The target is a DUF2853 family protein.

Target sequence: MSVNYADDIKRYQPNVDDKVVAAIVKHLGIALRSADASLVSCSSKDELATVRESWLKKKLGLTDDDAKLDKVIADVCTTMKAETRKSRVTFYYLIAEKTGKLASLAGA

Starting antibody Fv, numbered sequentially along each chain: VH: QITLKESGPTLVKPTQTLTLTCTVSGFSLTESEVHWIRQPPGKALEWLGVIDYNDDKAYNAAFMSRLTITKDNSKNQVVLTMNNMDPVDTATYYCARIETVYSPNDYWGQGTLVTVSS VL: DIQMTQSPSSLSASVGDRVTITCKASQDVDDDLAWYQQKPGKAPKLLIYDASSRFTGVPDRFSGSGYGTDFTFTISSLQPEDIATYFCQQYDLLPETFGQGTKLEIK

In silico complex, binder last:
């Protein structure tokens, strides 16, 4: 059981919405059961492009151009720079927070 | 009630391609994962692969060059295709459901024995 | 891949006995551990999930415990209908991996 996702997020945001965590876990699906795919590499352009296309555009419904969305992703990379092993759930949560999408995920 | 049922050929010749269909009822393929698992006679279960509610797939590395899993949500069907069958692939093949991430295989089909022989 | 080592491989016990089977994972799987019952010619039947939670309709003589790498499955009072092979399975990481099973017989 991966109950520790909320604990990891709390290092950045003390008031974690468990419904948002559940929505992210559902979105990521079987990737969370892969040791490599459950983490995000901020040095991988291909991986960050996947985050932009699948999470920001498709799931969160953001319509901004790629440069603006890449800036959001880069800002979250900076926020998490102290962590060498960046949890994908935390990464996605912080993106949703920064883009104002937490409430819609909690209601979905 | 939740059911899964495997269908397809029970006898396949070496080098041929196996195609099995898992027909599900009582749940939606847009809400659950379907896993394929096989059991050679008298041996342990072997996980083959999964297709999830996002159409994402994962395959056991030992079989991934020969496996394809697809689904049709409107027909409630998940299809396993396994190329280049060999007598060592003789097994009972099961499809099973996982409701959510980090859940066990809670419902299984009855299984279908596939014999690979000349 | 996470290897699941199960013991014993076979077990003979009398009706009413307490039966214990163990399963060891080659790495930490938290509580993502299930126990199944399989009778000859039948599909596996889920008994225990999350190491210790009983699946719907499973009698309370079946129980599980453990966390991390060491897990135990217990039948508190063996019944004649419990003749089966029992095996563990981890679902923490893909590929899912299964123990080889314990064949349980009644004397």
């Amino acid at each position: 059981m991966s109950v520790n996702y909320a604990d990891d997020i709390k290092r950045y945001q003390p008031n974690v919405d468990d419904k948002v965590v559940a929505a992210i876990v559902k979105h990521l699906g079987i990737a969370l059961r892969s040791a490599d795919a459950s983490l995000v590499s901020c040095s991988s352009k291909d991986e960050l492009a996947t985050v932009r296309e699948s999470w920001l555009k498709k799931k969160l419904g953001l319509t901004d151009d790629d440069a603006k969305l890449d800036k959001v992703i880069a800002d979250v990379c900076t926020t998490m720079k102290a962590e060498t092993r960046k949890s994908r759930v935390t990464f996605y949560y912080l993106i949703a927070e920064k883009t104002g999408k937490l409430a819609s995920l909690a209601g979905a | 009630q939740i059911t899964l049922k495997e269908s397809g050929p029970t006898l396949v010749k070496p080098t041929q391609t196996l195609t099995l269909t898992c027909t599900v009822s009582g749940f939606s393929l847009t809400e659950s994962e379907v896993h394929w698992i096989r059991q050679p006679p008298g041996k342990a279960l072997e996980w083959l692969g999964v297709i999830d509610y996002n159409d994402d797939k994962a395959y056991n590395a030992a079989f991934m060059s020969r496996l394809t899993i697809t689904k049709d949500n409107s027909k409630n069907q998940v299809v396993l295709t396994m190329n280049n069958m060999d007598p060592v692939d003789t097994a009972t093949y099961y499809c099973a459901r996982i409701e959510t991430v980090y859940s066990p295989n809670d419902y299984w089909g009855q299984g279908t024995l596939v014999t690979v022989s000349s | 891949d996470i290897q699941m080592t199960q013991s014993p491989s076979s077990l003979s016990a009398s009706v009413g006995d307490r039966v214990t089977i163990t399963c060891k994972a080659s790495q930490d799987v938290d509580d993502d551990l299930a126990w199944y019952q399989q009778k000859p010619g039948k599909a596996p039947k889920l008994l225990i999930y999350d190491a210790s939670s009983r699946f719907t309709g499973v009698p309370d003589r079946f129980s599980g415990s453990g966390y991390g790498t060491d897990f135990t499955f217990t039948i508190s009072s063996l019944q004649p209908e419990d003749i089966a092979t029992y095996f563990c399975q981890q679902y923490d990481l893909l590929p899912e991996t299964f123990g080889q099973g314990t064949k349980l017989e009644i004397k």

All structures and binding outcomes described here were computed, not measured.

The first variant combined heavy H35W, heavy V50M and light D32M. Heavy V50 had rested against target I30, while heavy H35 and light D32 only grazed target R33 and M1, respectively. Predicted binding was greatly reduced. No reliable pose emerged; the larger heavy chain residues may have crowded the interface, but no single replacement could be blamed.

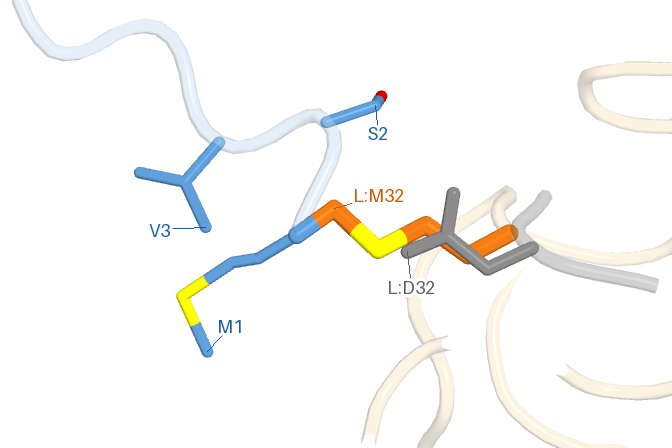
Light D32M near target M1, S2 and V3, with the old side chain gray, the new one orange and target residues blue. Throughout, dashed lines are the polar contacts of just the one model drawn; the description keeps to bonds found in a majority of the models.

Heavy Y53W came next, with light D32N. The tyrosine had lain against target K26 and hydrogen-bonded to its backbone, and the aspartate had brushed target M1. The pair was predicted to be neutral, leaving the starting design as the incumbent. Tryptophan kept both K26 interactions and reached target G29, while the asparagine grazed target S2. Either aromatic ring seemed able to serve at heavy 53.

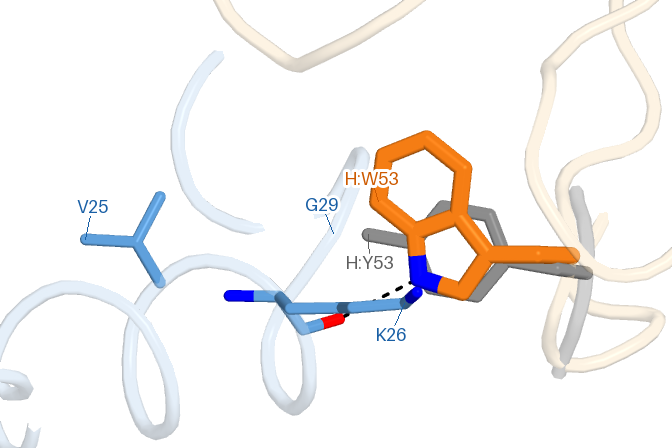
Heavy Y53W beside target V25, K26 and G29.

Light D92F replaced an aspartate in marginal contact with target R33. Predicted binding was essentially unchanged, and the replacement was not kept. Phenylalanine made equally little contact with R33, so its ring apparently found nothing useful to cover.

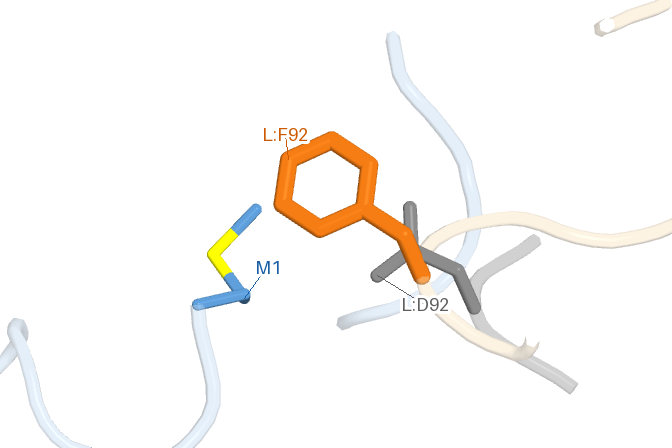
Light D92F with target M1.

Another variant paired heavy N54Y with light L93V. The asparagine had hydrogen-bonded to the backbone of target H27, and the leucine had leaned on target R33. This was a far poorer predicted binder, with no trustworthy placement on the target. A ring might not fit where a small polar group met the backbone, and valine has less reach than leucine, but these possibilities were not separated.

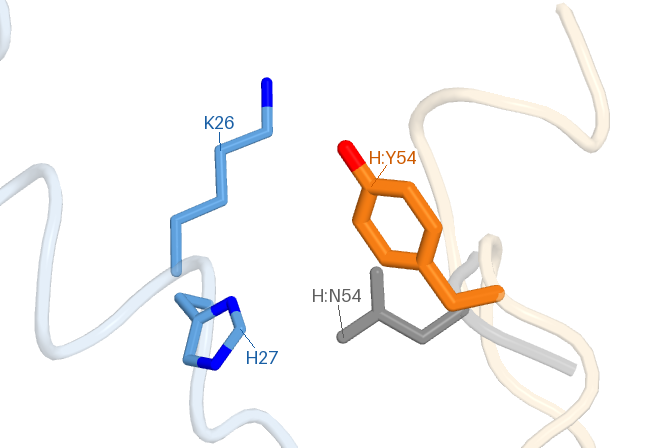
Heavy N54Y near target K26 and H27, with the variant superimposed on the incumbent's pose.

Heavy V50M was then combined with light L93Q, changing residues that had touched target I30 and R33, respectively. The modelled interaction got much weaker, and again the pose was uncertain. Both variants containing heavy M50 fared badly, suggesting limited room beside I30, although neither tested methionine alone.

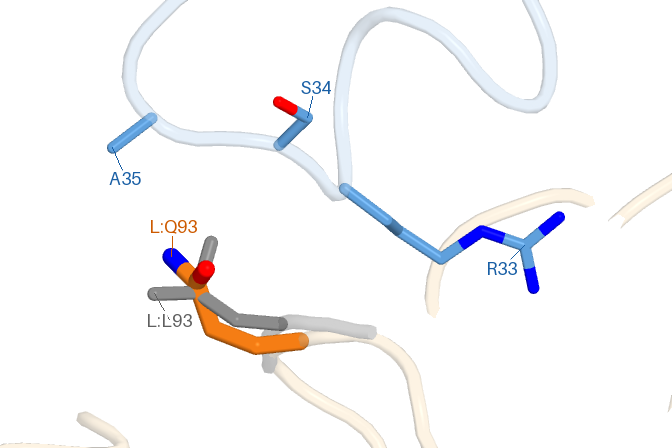
Light L93Q beside target R33, S34 and A35.

Heavy H35Y altered only the histidine at the edge of target R33. It was predicted to be deleterious. The tyrosine hydrogen-bonded to R33, and light E96 gained a salt bridge to the same arginine, so the contacts did not explain the loss. A cost of added bulk at heavy 35 would fit both this result and the earlier tryptophan variant.

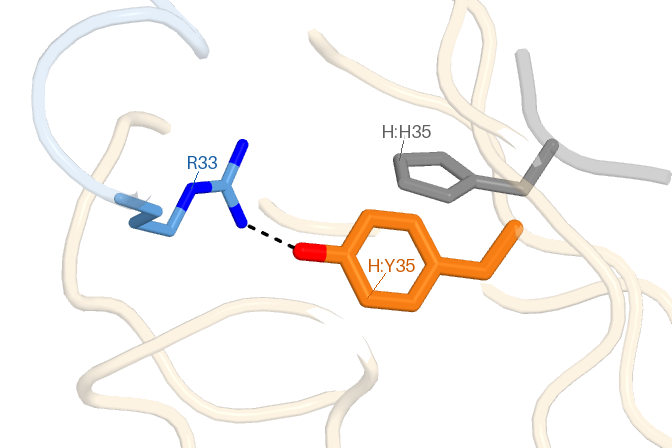
Heavy H35Y next to target R33.

The next variant carried heavy Y102R and light L93F. Heavy Y102 had nestled against target Y5, L32 and R33, with hydrogen bonds to Y5 and the L32 backbone; light L93 had flanked R33. Together the replacements were expected to hurt. Of the tyrosine's partners, the new arginine retained only R33. Light F93 touched target M1 and R33, and light D30 reached target S2, but these additions probably could not offset losing the aromatic ring at heavy 102 and placing a positive charge beside another.

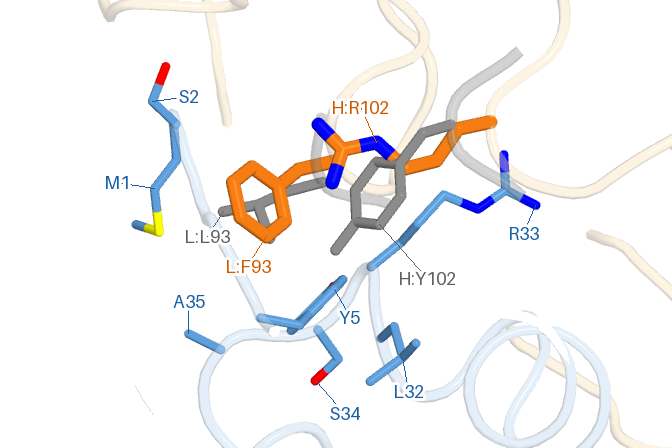
Heavy Y102R and light L93F among target M1, S2, Y5, L32 and R33.

Heavy Y102F removed just the hydroxyl of that same tyrosine, and came with heavy I98T, at a residue that had scarcely reached target R33. Predicted binding was improved, and this variant became the incumbent. Heavy F102 stayed against target Y5, L32 and R33 without either hydrogen bond, while heavy T98 had no consistent target contact. Meanwhile R33 gained packing from heavy V101 and light E96, plus a hydrogen bond from the light Y91 backbone. The two smaller residues may have let the loops settle around the arginine, though neither could be credited alone.

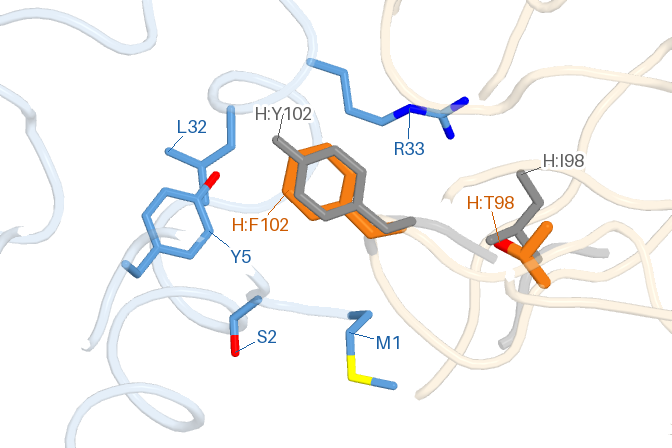
Heavy Y102F and heavy I98T with target M1, S2, Y5, L32 and R33.

On that background, light L93N exchanged the leucine lying along target R33 for a polar side chain. The modelled interaction got weaker. Asparagine only skimmed target R33 and S34, and light E96 lost its packing against R33. Arginine has a hydrocarbon stem as well as a charged tip, and leucine probably covered that stem better.

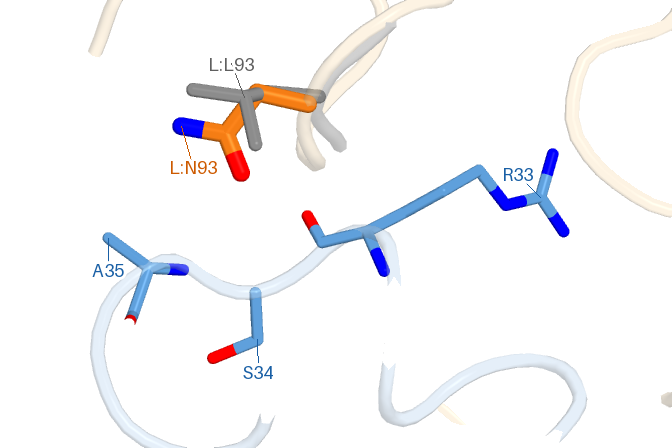
Light L93N alongside target R33, S34 and A35.

Heavy E33R reversed the charge of a glutamate that had formed a salt bridge with target R33 in the starting design, but only brushed target I30 and R33 in the incumbent. The replacement was predicted to be strongly deleterious. No dependable pose remained to inspect, but a long cation near the target's arginine could plausibly cause both repulsion and crowding. Sparse contact evidently did not make a position free to vary.

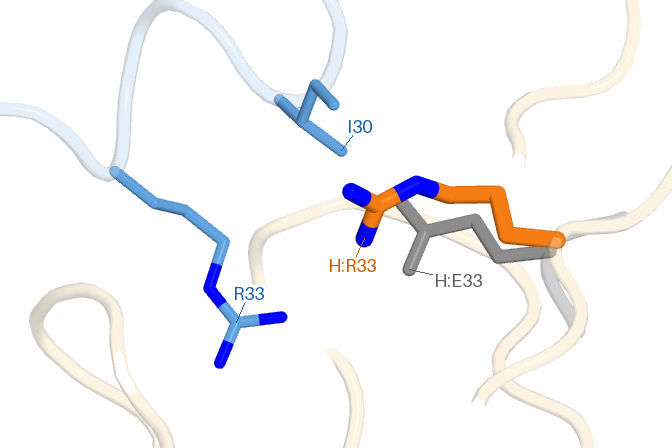
Heavy E33R near target I30 and R33, with the variant overlaid on the incumbent's pose.

Heavy V101P, heavy F102Y and light L94F were tried together. The valine had contacted target G29 and R33, the phenylalanine target Y5, L32 and R33, and the leucine had held R33 through packing and a hydrogen bond between backbones. Predicted binding was sharply reduced. Proline touched target V25 instead, tyrosine recovered its hydrogen bonds, and light F94 kept the leucine's interactions while adding target I30. However, R33 lost the light Y91 hydrogen bond and light E96 packing. A disturbed arginine pocket, perhaps from proline reshaping the loop or from added bulk, seemed to outweigh the new contacts.

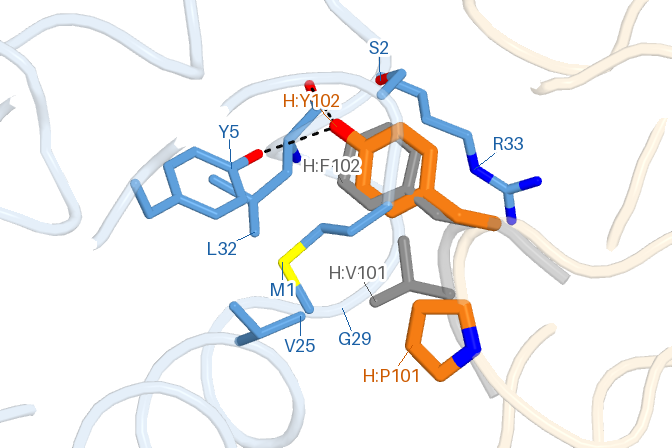
Heavy F102Y and heavy V101P with target residues including Y5, V25, G29, L32 and R33.

Light E96D shortened by one methylene a glutamate that lay against target R33 and formed a salt bridge with it. The result was a better predicted binder and the new incumbent. Aspartate gave up the packing but preserved the salt bridge, and the light D92 backbone gained a hydrogen bond to R33. The shorter acid may have left the arginine room to reach the loop backbone while keeping its charge paired.

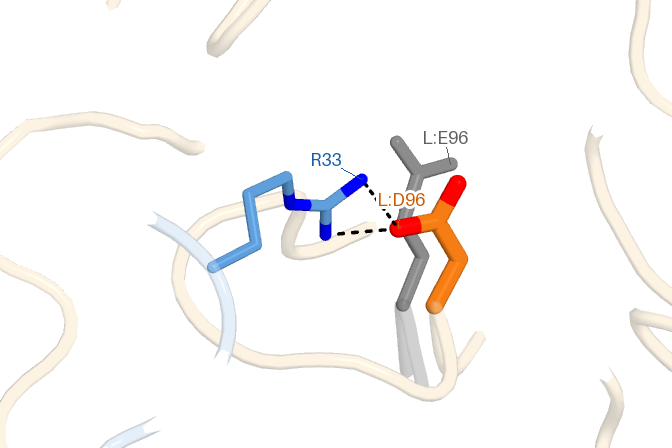
Light E96D beside target R33.

The following variant brought in heavy D52Y, heavy D56P and light D92E. Both heavy chain aspartates had pressed against target I30, with D52 also hydrogen-bonding to its backbone, and light D92 had supplied a backbone hydrogen bond to target R33. This set was expected to hurt badly. It could not be placed with confidence. Putting a bulky ring and a proline into the loop that cradled I30 was a likely cause, although the light chain replacement could not be excluded.

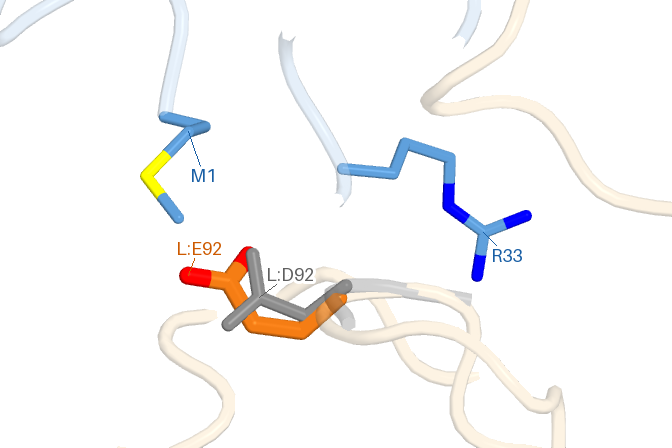
Light D92E near target M1 and R33, with the variant placed in the incumbent's pose.

Heavy Y53N and heavy D56E changed the tyrosine on target K26 and the aspartate against target I30. The variant was a poorer predicted binder. Each new residue made only glancing contact with its partner, and the hydrogen bond from heavy 53 disappeared. Heavy E31 gained a salt bridge to K26, and heavy N54 and light D32 bonded to the backbones of target K26 and S2, respectively. Those polar contacts apparently did not repay the lost packing, perhaps because they competed with water.

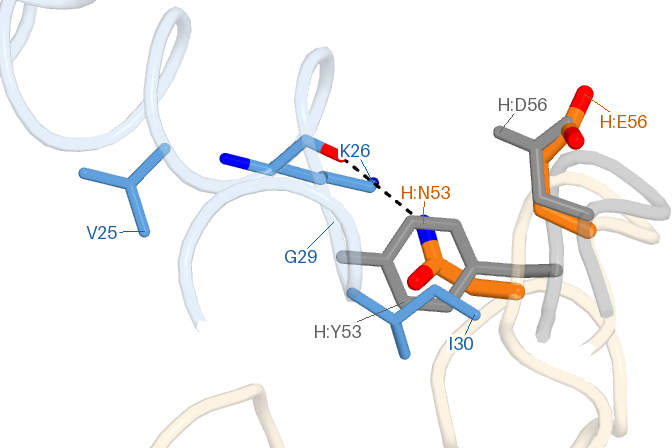
Heavy Y53N and heavy D56E with target V25, K26, G29 and I30.

Next came heavy S32N, light D32L and light D92L. The serine had no persistent target contact, light D32 had grazed target M1, and light D92 had bonded to target R33 through its backbone. The modelled interaction got stronger, and all three were carried forward. Light L32 settled against target V3, while light L92 kept the backbone bond, which needed no acidic side chain. Light D31 gained a hydrogen bond to target S2, and heavy F102 renewed its packing against target Y5. Heavy N32 still made no lasting contact. A less charged, more hydrophobic surface may have suited the target's N-terminus, but the individual contributions were not isolated.

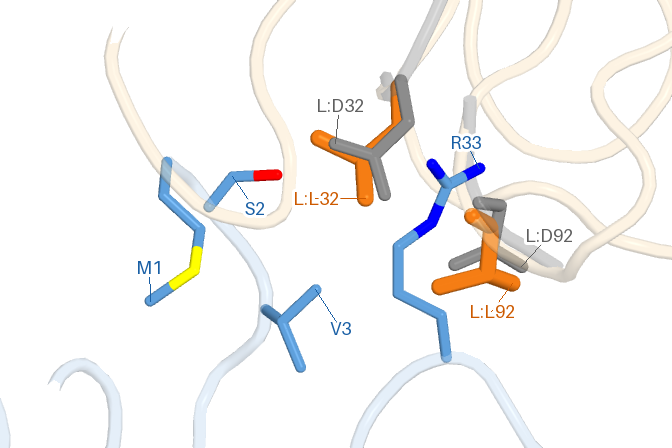
Light D92L and light D32L near target M1, S2, V3 and R33.

Light L92W, L93E and L94E replaced three consecutive leucines around target R33. The first had offered a backbone hydrogen bond, the second packing, and the third both. Predicted binding was reduced. Light W92 reached target V3 but lost its bond to R33, light E93 only brushed target R33 and A35, and light E94 kept both interactions. Extra negative charge near the arginine seemed a poor substitute for a close fit, in line with the earlier asparagine at light 93.

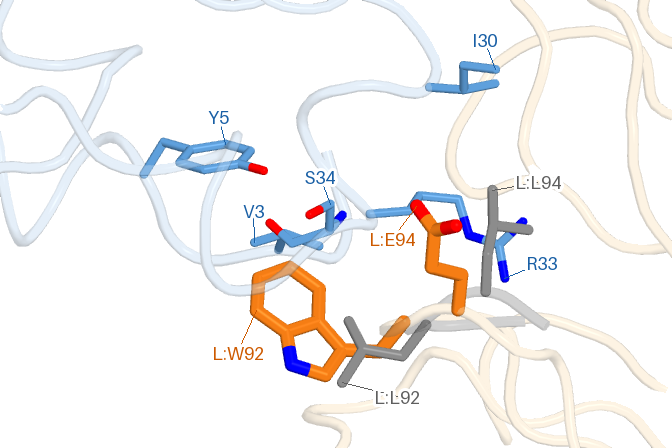
Light L94E and light L92W among target V3, Y5, I30, R33 and S34.

The best design overall carried heavy S32N, I98T and Y102F with light D32L, D92L and E96D. It was a far better predicted binder than the starting Fv, and its interface was modelled with confidence.

Final sequence: VH: QITLKESGPTLVKPTQTLTLTCTVSGFSLTENEVHWIRQPPGKALEWLGVIDYNDDKAYNAAFMSRLTITKDNSKNQVVLTMNNMDPVDTATYYCARTETVFSPNDYWGQGTLVTVSS VL: DIQMTQSPSSLSASVGDRVTITCKASQDVDDLLAWYQQKPGKAPKLLIYDASSRFTGVPDRFSGSGYGTDFTFTISSLQPEDIATYFCQQYLLLPDTFGQGTKLEIK

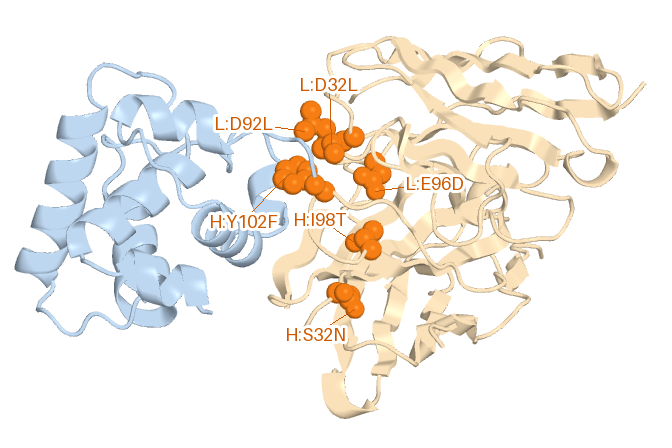
The whole final complex, with the target pale blue, the binder pale orange and side chains that differ from the start as orange spheres.

Above all, the predictions favored a fitted pocket for target R33: a short acid at light 96, backbone hydrogen bonds from light 91, 92 and 94, and nonpolar walls from light L93, light L94, heavy V101 and heavy F102. At heavy 102 they favored an aromatic ring that also covered target M1, Y5 and L32, with no need for a hydroxyl. Around target I30 they favored retaining compact heavy V50, D52 and D56, with an aromatic at heavy 53 against target K26 and heavy N54 bonded to the target H27 backbone. Leucine at light 32, facing target V3, belonged to a favorable combination.

The predictions argued against arginine at heavy 33, bulky aromatics at heavy 35 and polar residues at light 93. With less certainty, because they were only tried in combinations, they also disfavored arginine at heavy 102, proline at heavy 56 or 101, and larger side chains at heavy 50, 52 or 54.